Target, a peptidase C39 family protein from Lactococcus: MTRIFSPVLFHQNDSRWANTQVGDSTLAPEGCGPTSITMILNGYGTSVTPPTVARVANHVGTYNKYNPAYPGADGIDGLTLLSTLDYYDLGYKNITTESQLITELKLGKPVIYGMEWLYSYPNISHFVVLFGYQKGYTTIYDPLGKLTGLQSVDKLWKHPSQLPDDHDAGFPLWSVVPK
Starting binder, a 65-residue minibinder: MPDFSSAERFSTFYEIYKDDAEALRLMLSWYLANVDKMSPEDRAAFEKVADEAFDRLKEIEEAAA

Computed backbone of the complex, before any changes:
């Protein structure tokens, strides 16, 4: 069963929920995982907001506590992200090559990607949603807004998260469809 | 956000802004978000302009590199 995805942008720092408690902090600095899942859910027609998804994530897994060895690793890990998708009856496929990424995007599937912040901060990870593909480009939907827009797939591919927590359920790149 | 709801508006925007990379990124991100929802007739009407706009954006980005 394949539903058409219609991307809807949400920001983790939206004033309506920026200060919602998550883990040791709030959605504004730490909400990229739940907000990415919120965008997937809304894109498939389920109306939720980031606070609701964050509460589910904290119920089915954990928000990471501050770790001075990885100060940019606050937020949810890969296992919690996948457990949250399972809670919402979303299926996922782990993507481990650039060719697979392009194939999934061409099929009209949204992708959640754990990447290096701003393509250059290996100790700060960030989850975004990718959707669409043509001629080497996709669109980023960034929970913080800064990266939102058309971007080269090759550039994105070169900057996966380096944080072990993002890799605890495999390479941090998953296409997502309803079950 | 510009109104890209018809192929005519999409084409007019391209002709006006085809040398502006940010404008091209805007129209093309809209296209990628909507193309799967288009009827075959609508898709055919947008497709040629979209293909040209992608090629033009790549030219601009390569020239700036």
């Amino acid at each position: 069963m394949t539903r058409i995805f219609s991307p809807v942008l949400f920001h983790q720092n939206d004033s309506r929920w920026a200060n919602t408690q998550v883990g040791d902090s709030t959605l504004a600095p730490e909400g990229c995982g739940p907000t990415s899942i919120t965008m997937i859910l809304n894109g498939y027609g389920t109306s939720v907001t980031p606070p609701t998804v964050a509460r589910v994530a904290n119920h089915v897994g954990t928000y990471n506590k501050y770790n001075p060895a990885y100060p940019g690793a606050d937020g949810i890990d890969g296992l919690t992200l996948l457990s949250t998708l399972d809670y919402y009856d979303l299926g996922y496929k782990n993507i481990t090559t650039e060719s697979q990424l392009i194939t999934e995007l061409k099929l009209g599937k949204p992708v959640i990607y754990g990447m290096e912040w701003l393509y250059s901060y290996p100790n700060i990870s960030h989850f975004v949603v990718l959707f669409g593909y043509q001629k080497g480009y996709t669109t980023i939907y960034d929970p913080l807004g800064k990266l939102t827009g058309l971007q080269s797939v090759d550039k994105l591919w070169k900057h996966p998260s380096q944080l072990p927590d993002d890799h605890d359920a495999g390479f941090p790149l998953w296409s997502v469809v309803p079950k | 956000m510009p109104d890209f709801s018809s192929a005519e508006r999409f084409s007019t925007f391209y002709e006006i802004y085809k040398d502006d990379a940010e404008a091209l990124r805007l129209m093309l991100s809209w296209y990628l978000a909507n193309v799967d929802k288009m009827s075959p007739e609508d898709r055919a009407a947008f497709e040629k302009v979209a293909d040209e706009a992608f090629d033009r954006l790549k030219e601009i980005e390569e020239a700036a590199a």

The binder was a bundle of three helices, with helices 2 and 3 against the target. The target's site combined strand residues (Phe131, Tyr137, Thr138, Thr139, Tyr141, Gly149 and Leu150) with loop residues (Ile4, Ser6, Pro7, Gly108 and the stretch from Gly132 to Gln134, Lys135 and Gly136). It was therefore partly greasy, partly polar, with a positive charge at Lys135. On helix 2 of the binder, Arg25 and Leu28 lay against the target's Leu150, Ser29 against Thr139, Leu32 against Gly132, Tyr133 and Thr138, and Ala33 against Pro7, while Lys37 hydrogen-bonded to Ser6. On helix 3, Asp51 hydrogen-bonded to Gln134, Phe54 covered Gln134, Lys135, Tyr137 and Leu150, Asp55 formed a salt bridge with Lys135, and Leu57 and Glu61 met Tyr137.

The structures, and every gain or loss in binding described here, were computed; none was measured in an experiment. Each variant was compared with the baseline, the best design up to that point.

The first variant carried three mutations: lysine in place of Arg9, alanine in place of Arg25 and valine in place of Ser29. Together they were predicted to be beneficial, and all three joined the baseline. Residue 9, on helix 1, touched nothing on the target before or after. Ala25 still rested on the target's Leu150, and Val29 reached Gly149 and Leu150 as well as Thr139. The binder's Tyr31 gained a hydrogen bond to Gln134, while the one between Asp51's backbone and Lys135 was lost. The added nonpolar surface of valine probably suited Leu150, though the mutations were not separated.

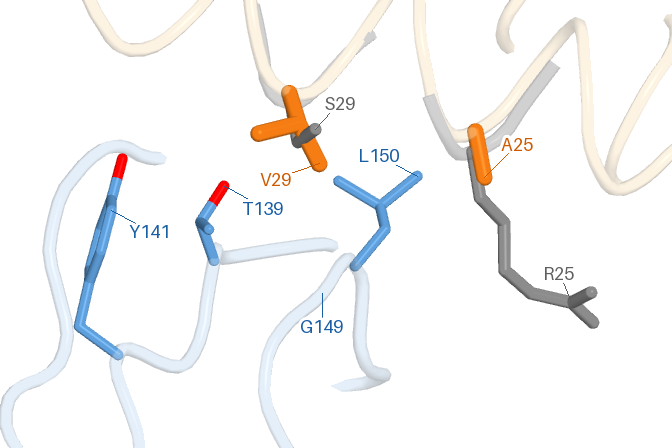
Alanine in place of Arg25 and valine in place of Ser29, near the target's Thr139, Tyr141, Gly149 and Leu150; the old side chains are gray, the new ones orange and the target's residues blue. These views use one predicted model apiece and draw its polar contacts as dashes; only those that persist from model to model count as bonds in the text.

Next came a single mutation on helix 2, leucine in place of Asp36. It was predicted to be beneficial on its own, and leucine was kept. Both side chains only grazed the target's Ile4, Gly108 and Phe131, so the listed contacts did not change. A likely reason is polarity: a nonpolar side chain should sit more comfortably beside Ile4 and Phe131 than a charged one.

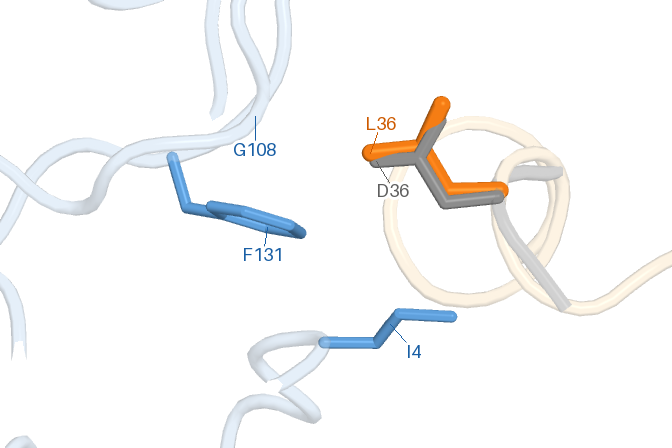
Leucine in place of Asp36, with the target's Ile4, Gly108 and Phe131.

The following variant combined isoleucine in place of Leu28, phenylalanine in place of Ala33 and aspartate in place of Glu61. The set was predicted to be strongly deleterious, and the baseline stood. In it, Leu28 lay on Leu150, Ala33 on Pro7, and Glu61 both hydrogen-bonded to Tyr137 and lay against it. With the mutations, the model could not place the binder reliably, so there were no new contacts to read. Phenylalanine is much larger than alanine and may have been too big beside Pro7, but the blame cannot be assigned.

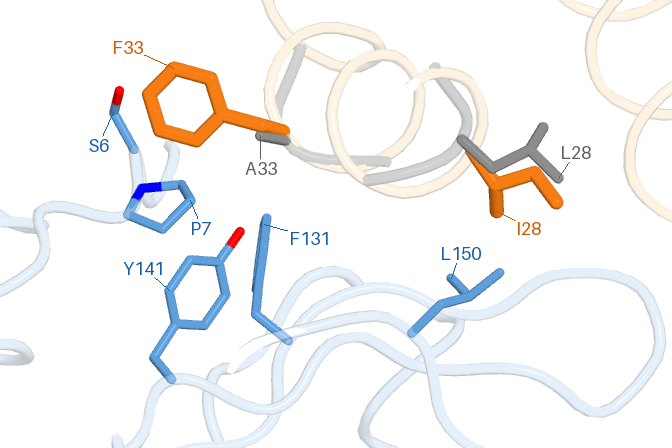
Phenylalanine in place of Ala33 and isoleucine in place of Leu28, laid onto the earlier design's pose, with the target's Ser6, Pro7, Phe131, Tyr141 and Leu150.

Arginine in place of Lys37, arginine in place of Glu47 and proline in place of Leu57 were then tried together. This variant too was predicted to be strongly deleterious, and none of its mutations was kept. Lys37 had hydrogen-bonded to Ser6, Glu47 had made only a slight contact with Gln134, and Leu57 had lain on Tyr137. The binding arrangement was lost from the prediction. Proline has less nonpolar surface than leucine to offer Tyr137, which may have contributed.

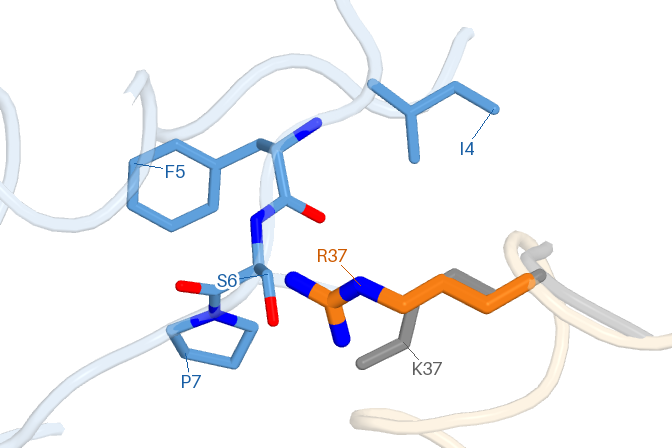
Arginine in place of Lys37, laid onto the earlier design's pose, with the target's Ile4, Phe5, Ser6 and Pro7.

Another variant paired glutamate in place of Leu26 with arginine in place of Lys58. The pair was predicted to be beneficial, and both entered the baseline. Residue 26, on helix 2, had no steady contact with the target in either form. On helix 3, Lys58 had brushed Lys135 and Tyr137, whereas the side chain of Arg58 hydrogen-bonded to the backbone of Lys135. Tyr31 let go of Gln134, evidently at no great cost. The new hydrogen bond may account for some of the gain, but glutamate's share is unknown.

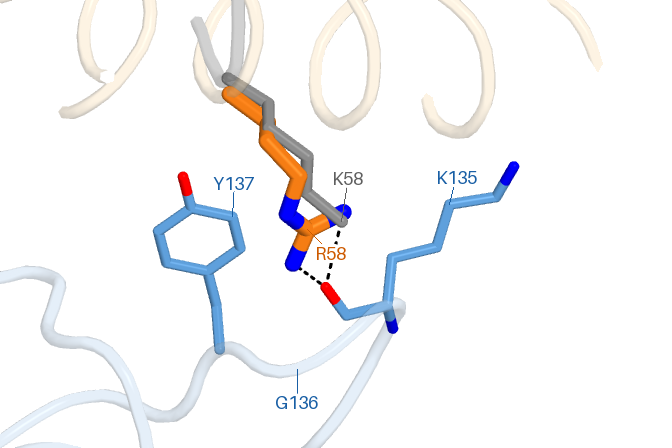
Arginine in place of Lys58, with the target's Lys135, Gly136 and Tyr137.

With arginine in place of Lys37 again, now alongside proline in place of Glu52, the result was predicted to be neutral, and the baseline was left as it was. Arg37 kept both of lysine's interactions, lying against Ile4 and hydrogen-bonding to Ser6, as might be expected from another long, positively charged side chain. Residue 52 did not touch the target in either form. Elsewhere, Tyr31 regained Gln134 and Leu36 settled on Gly108, while Glu61 no longer lay against Tyr137.

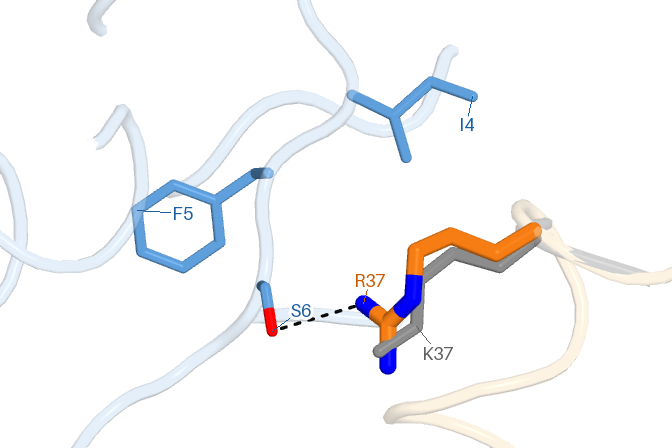
Arginine in place of Lys37, with the target's Ile4, Phe5 and Ser6.

Two mutations on helix 3 followed: valine in place of Asp51 and isoleucine in place of Phe54. Their combined effect was predicted to be strongly deleterious, and both were dropped. Asp51 had hydrogen-bonded to Gln134 and lain against Lys135, and Phe54 had covered Gln134, Lys135, Tyr137 and Leu150. The variant had no dependable placement on the target. Valine's side chain cannot form a hydrogen bond, and isoleucine lacks phenylalanine's aromatic ring; either loss could have mattered.

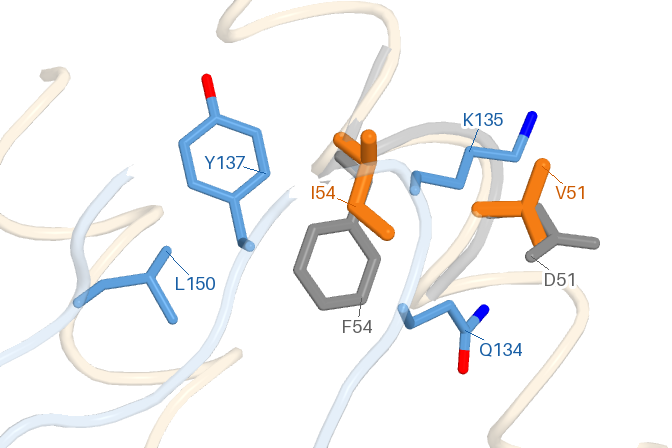
Isoleucine in place of Phe54 and valine in place of Asp51, laid onto the earlier design's pose, with the target's Gln134, Lys135, Tyr137 and Leu150.

Phe54 changed again in a variant with leucine in place of Val29, phenylalanine in place of Leu36 and glutamate in place of Phe54. It was predicted to be strongly deleterious, so the baseline kept its valine, leucine and phenylalanine. Those residues had met Thr139, Gly149 and Leu150; Ile4, Gly108 and Phe131; and the Gln134 to Leu150 patch, respectively. Once more the predicted complex lost its definition. Putting a charge where an aromatic ring had met Tyr137 and Leu150 is a plausible cause, but not an isolated one.

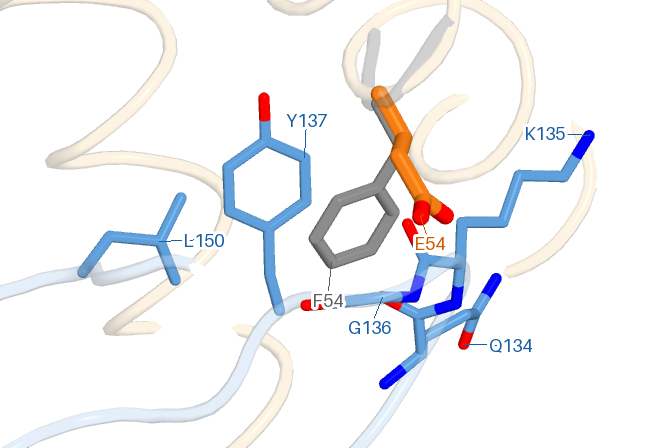
Glutamate in place of Phe54, laid onto the earlier design's pose, with the target's Gln134, Lys135, Gly136, Tyr137 and Leu150.

Leucine in place of Asp55 and lysine in place of Glu61 made up the next variant, which was predicted to be strongly deleterious and was not adopted. Here the binder stayed in place, so the losses could be read. Asp55 had formed a salt bridge with Lys135; Leu55 made no steady contact. Glu61's hydrogen bond to Tyr137 gave way to a faint touch from Lys61, and Leu57 came off Tyr137. Tyr31 regained Gln134, but that did not compensate. An uncharged leucine cannot pair with Lys135, which probably explains part of the drop.

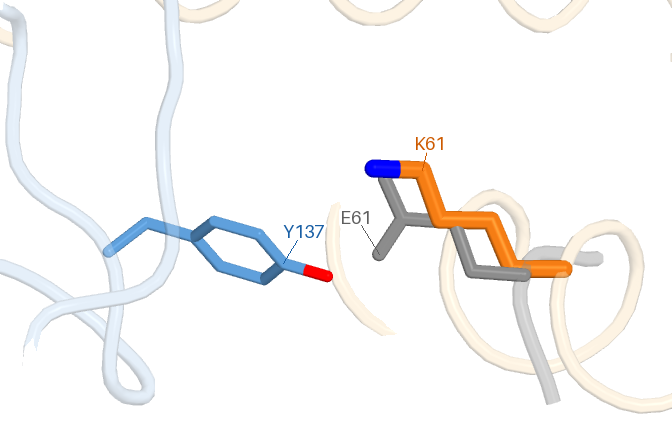
Lysine in place of Glu61, with the target's Tyr137.

Leucine in place of Ala25, glutamate in place of Val29 and isoleucine in place of Glu61 were also tested as a set. Strongly deleterious was the prediction, and the baseline did not change. Leu25 still lay on Leu150. Glu29 held Gly149 and Leu150 and its side chain hydrogen-bonded to Leu150's backbone, but it gave up Thr139. Ile61 only skimmed Tyr137, without the hydrogen bond, which a nonpolar side chain cannot make. That loss may have outweighed the contacts gained, including those of Tyr31 with Gln134 and Leu32 with Leu150.

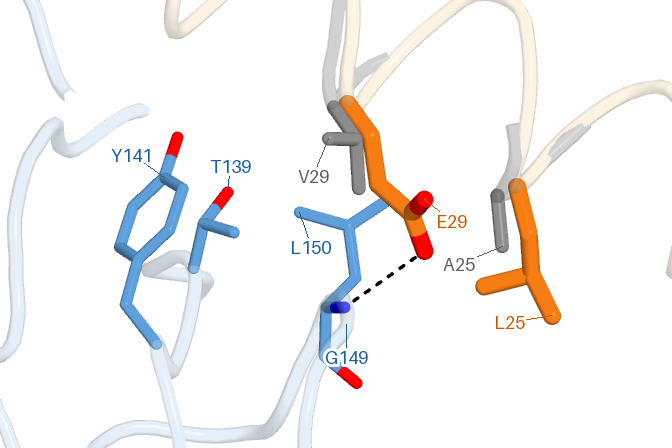
Glutamate in place of Val29 and leucine in place of Ala25, with the target's Thr139, Tyr141, Gly149 and Leu150.

A single mutation, glutamate in place of Ala33, was predicted to be deleterious, and alanine stayed. Ala33 had rested on Pro7. Glu33 left it for Tyr141, lying against that residue and hydrogen-bonding to it, while Tyr31 regained Gln134. On contacts alone this looked like a fair exchange, so the poorer outcome suggests that a larger side chain was unwelcome here.

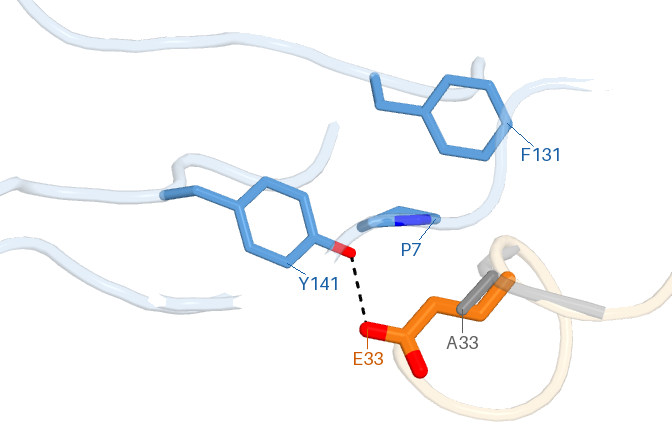
Glutamate in place of Ala33, with the target's Pro7, Phe131 and Tyr141.

Threonine in place of Ile16, asparagine in place of Leu32 and tyrosine in place of Phe46 were predicted to be strongly deleterious in combination, and all were set aside. Only Leu32 had touched the target, lying on Gly132, Tyr133 and Thr138. The variant gave no trustworthy bound structure. Asparagine is polar and would probably fill that spot less well than leucine, but the other two mutations may have done harm within the binder itself.

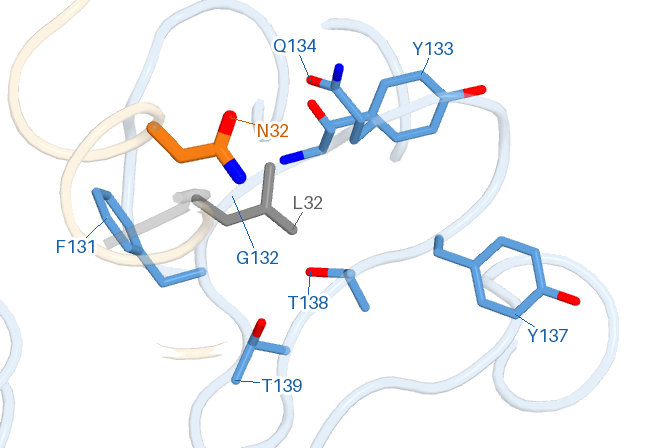
Asparagine in place of Leu32, with the target's Phe131, Gly132, Tyr133, Gln134, Tyr137, Thr138 and Thr139.

Position 33 was revisited with aspartate in place of Ala33, which was predicted to be strongly deleterious, a heavier penalty than glutamate's. Asp33 also swapped Pro7 for a hydrogen bond to Tyr141, but it did not lie against that residue as glutamate had. Tyr31 again picked up Gln134. The single hydrogen bond was apparently poor payment for placing a charge where a small, nonpolar residue had been.

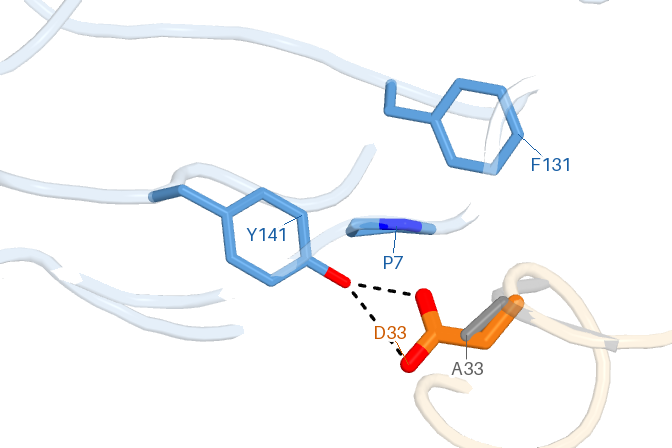
Aspartate in place of Ala33, with the target's Pro7, Phe131 and Tyr141.

One variant united leucine in place of Ala25, glycine in place of Ala50 and lysine in place of Arg58. It was predicted to be strongly deleterious, and the baseline held. The contacts barely explain this. Leu25 stayed on Leu150, Gly50 grazed Gln134 as alanine had, and Lys58 kept the hydrogen bond to Lys135's backbone while also lying on Tyr137. Tyr31 gained Gln134; the only listed loss was Glu61's packing against Tyr137.

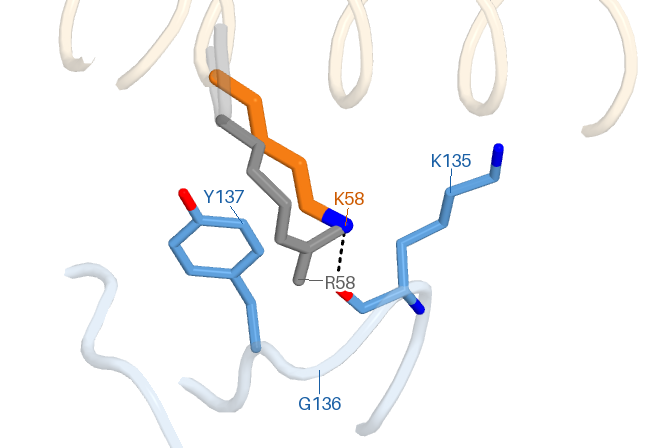
Lysine in place of Arg58, with the target's Lys135, Gly136 and Tyr137.

Isoleucine in place of Leu32, made alone, was predicted to be strongly deleterious, and leucine remained. Ile32 kept Gly132 and added Gln134, but lost Tyr133 and Thr138. The disturbance spread: Ala33 left Pro7, and Asp51 lost both Gln134 and Lys135. The two side chains are equally nonpolar and equal in size, so their different shapes probably made the difference.

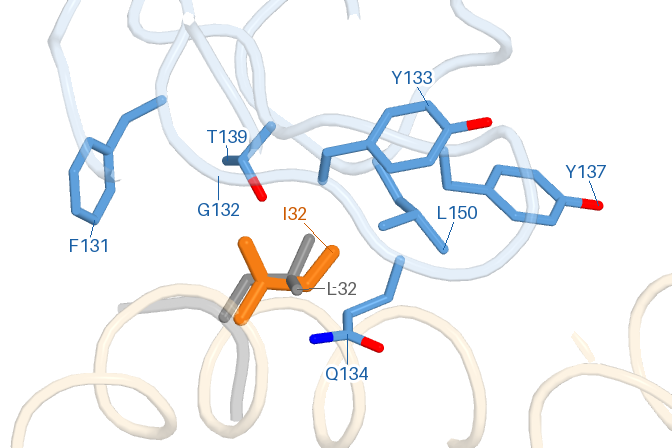
Isoleucine in place of Leu32, with the target's Phe131, Gly132, Tyr133, Gln134, Tyr137, Thr139 and Leu150.

Isoleucine in place of Ala33 was likewise predicted to be strongly deleterious, and was not carried forward. Ile33 stayed on Pro7, and Tyr31 even regained Gln134, so the contacts do not account for the result. As with the other replacements at this position, the new side chain was larger than alanine, and limited room is a reasonable suspicion.

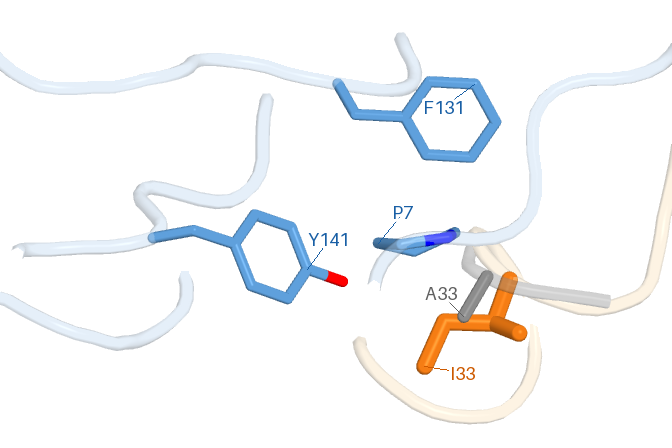
Isoleucine in place of Ala33, with the target's Pro7, Phe131 and Tyr141.

Glutamine in place of Asp55 was predicted to be deleterious, and aspartate was retained. Asp55 had lain against Lys135 and formed a salt bridge with it; Gln55 held no steady contact. Glutamine is polar but uncharged, so the loss of charge pairing is the likely reason.

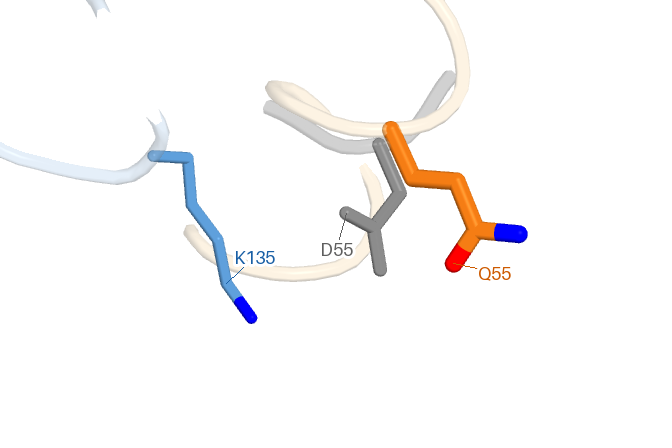
Glutamine in place of Asp55, with the target's Lys135.

The best design overall was thus the baseline set when Glu26 and Arg58 came in, and it was predicted to bind far better than the starting binder.
Final design: MPDFSSAEKFSTFYEIYKDDAEALAEMLVWYLANVLKMSPEDRAAFEKVADEAFDRLREIEEAAA

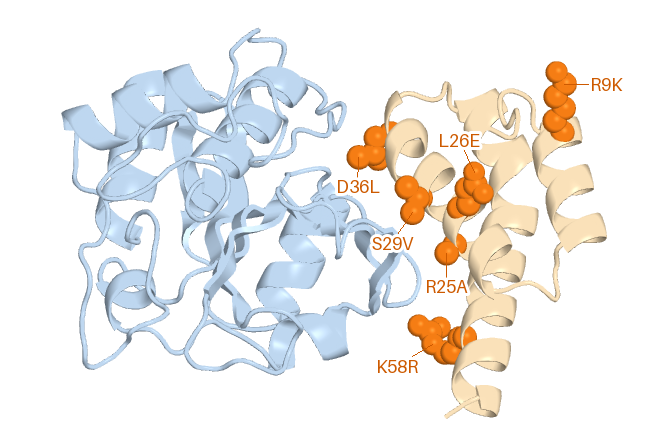
The whole final complex, with the target in pale blue, the binder in pale orange and the side chains that differ from the start as orange spheres.

For this target, the predictions favor a binder whose helix 2 is mostly nonpolar and closely fitted. Leucine at 32 is the firmest requirement there, since even isoleucine was costly. Position 33 wants alanine: glutamate, aspartate and isoleucine each did harm alone, even when they made new contacts. Leucine at 36 beat aspartate beside Ile4 and Phe131. Alanine at 25 and valine at 29 suit the surface around Leu150, though they were only ever tested with other mutations. At 37, a long positive side chain reaches Ser6, and arginine seemed to serve about as well as lysine.

Helix 3 should bring polar and charged groups to the loop. Aspartate at 55 answers Lys135 and should keep its negative charge. Asp51, Phe54, Leu57 and Glu61 are probably best left alone, the first for Gln134 and Lys135, the others largely for Tyr137, but their replacements were never tried singly. Arginine at 58 came in with a beneficial pair, yet lysine can make the same hydrogen bond, so its advantage is uncertain.

What to avoid is bulk or charge at 33, a change of shape at 32 and the loss of negative charge at 55. Nor should new contacts be taken as proof of improvement: Tyr31 gained Gln134 in several variants that were predicted to be worse, and lost it in one predicted to be better.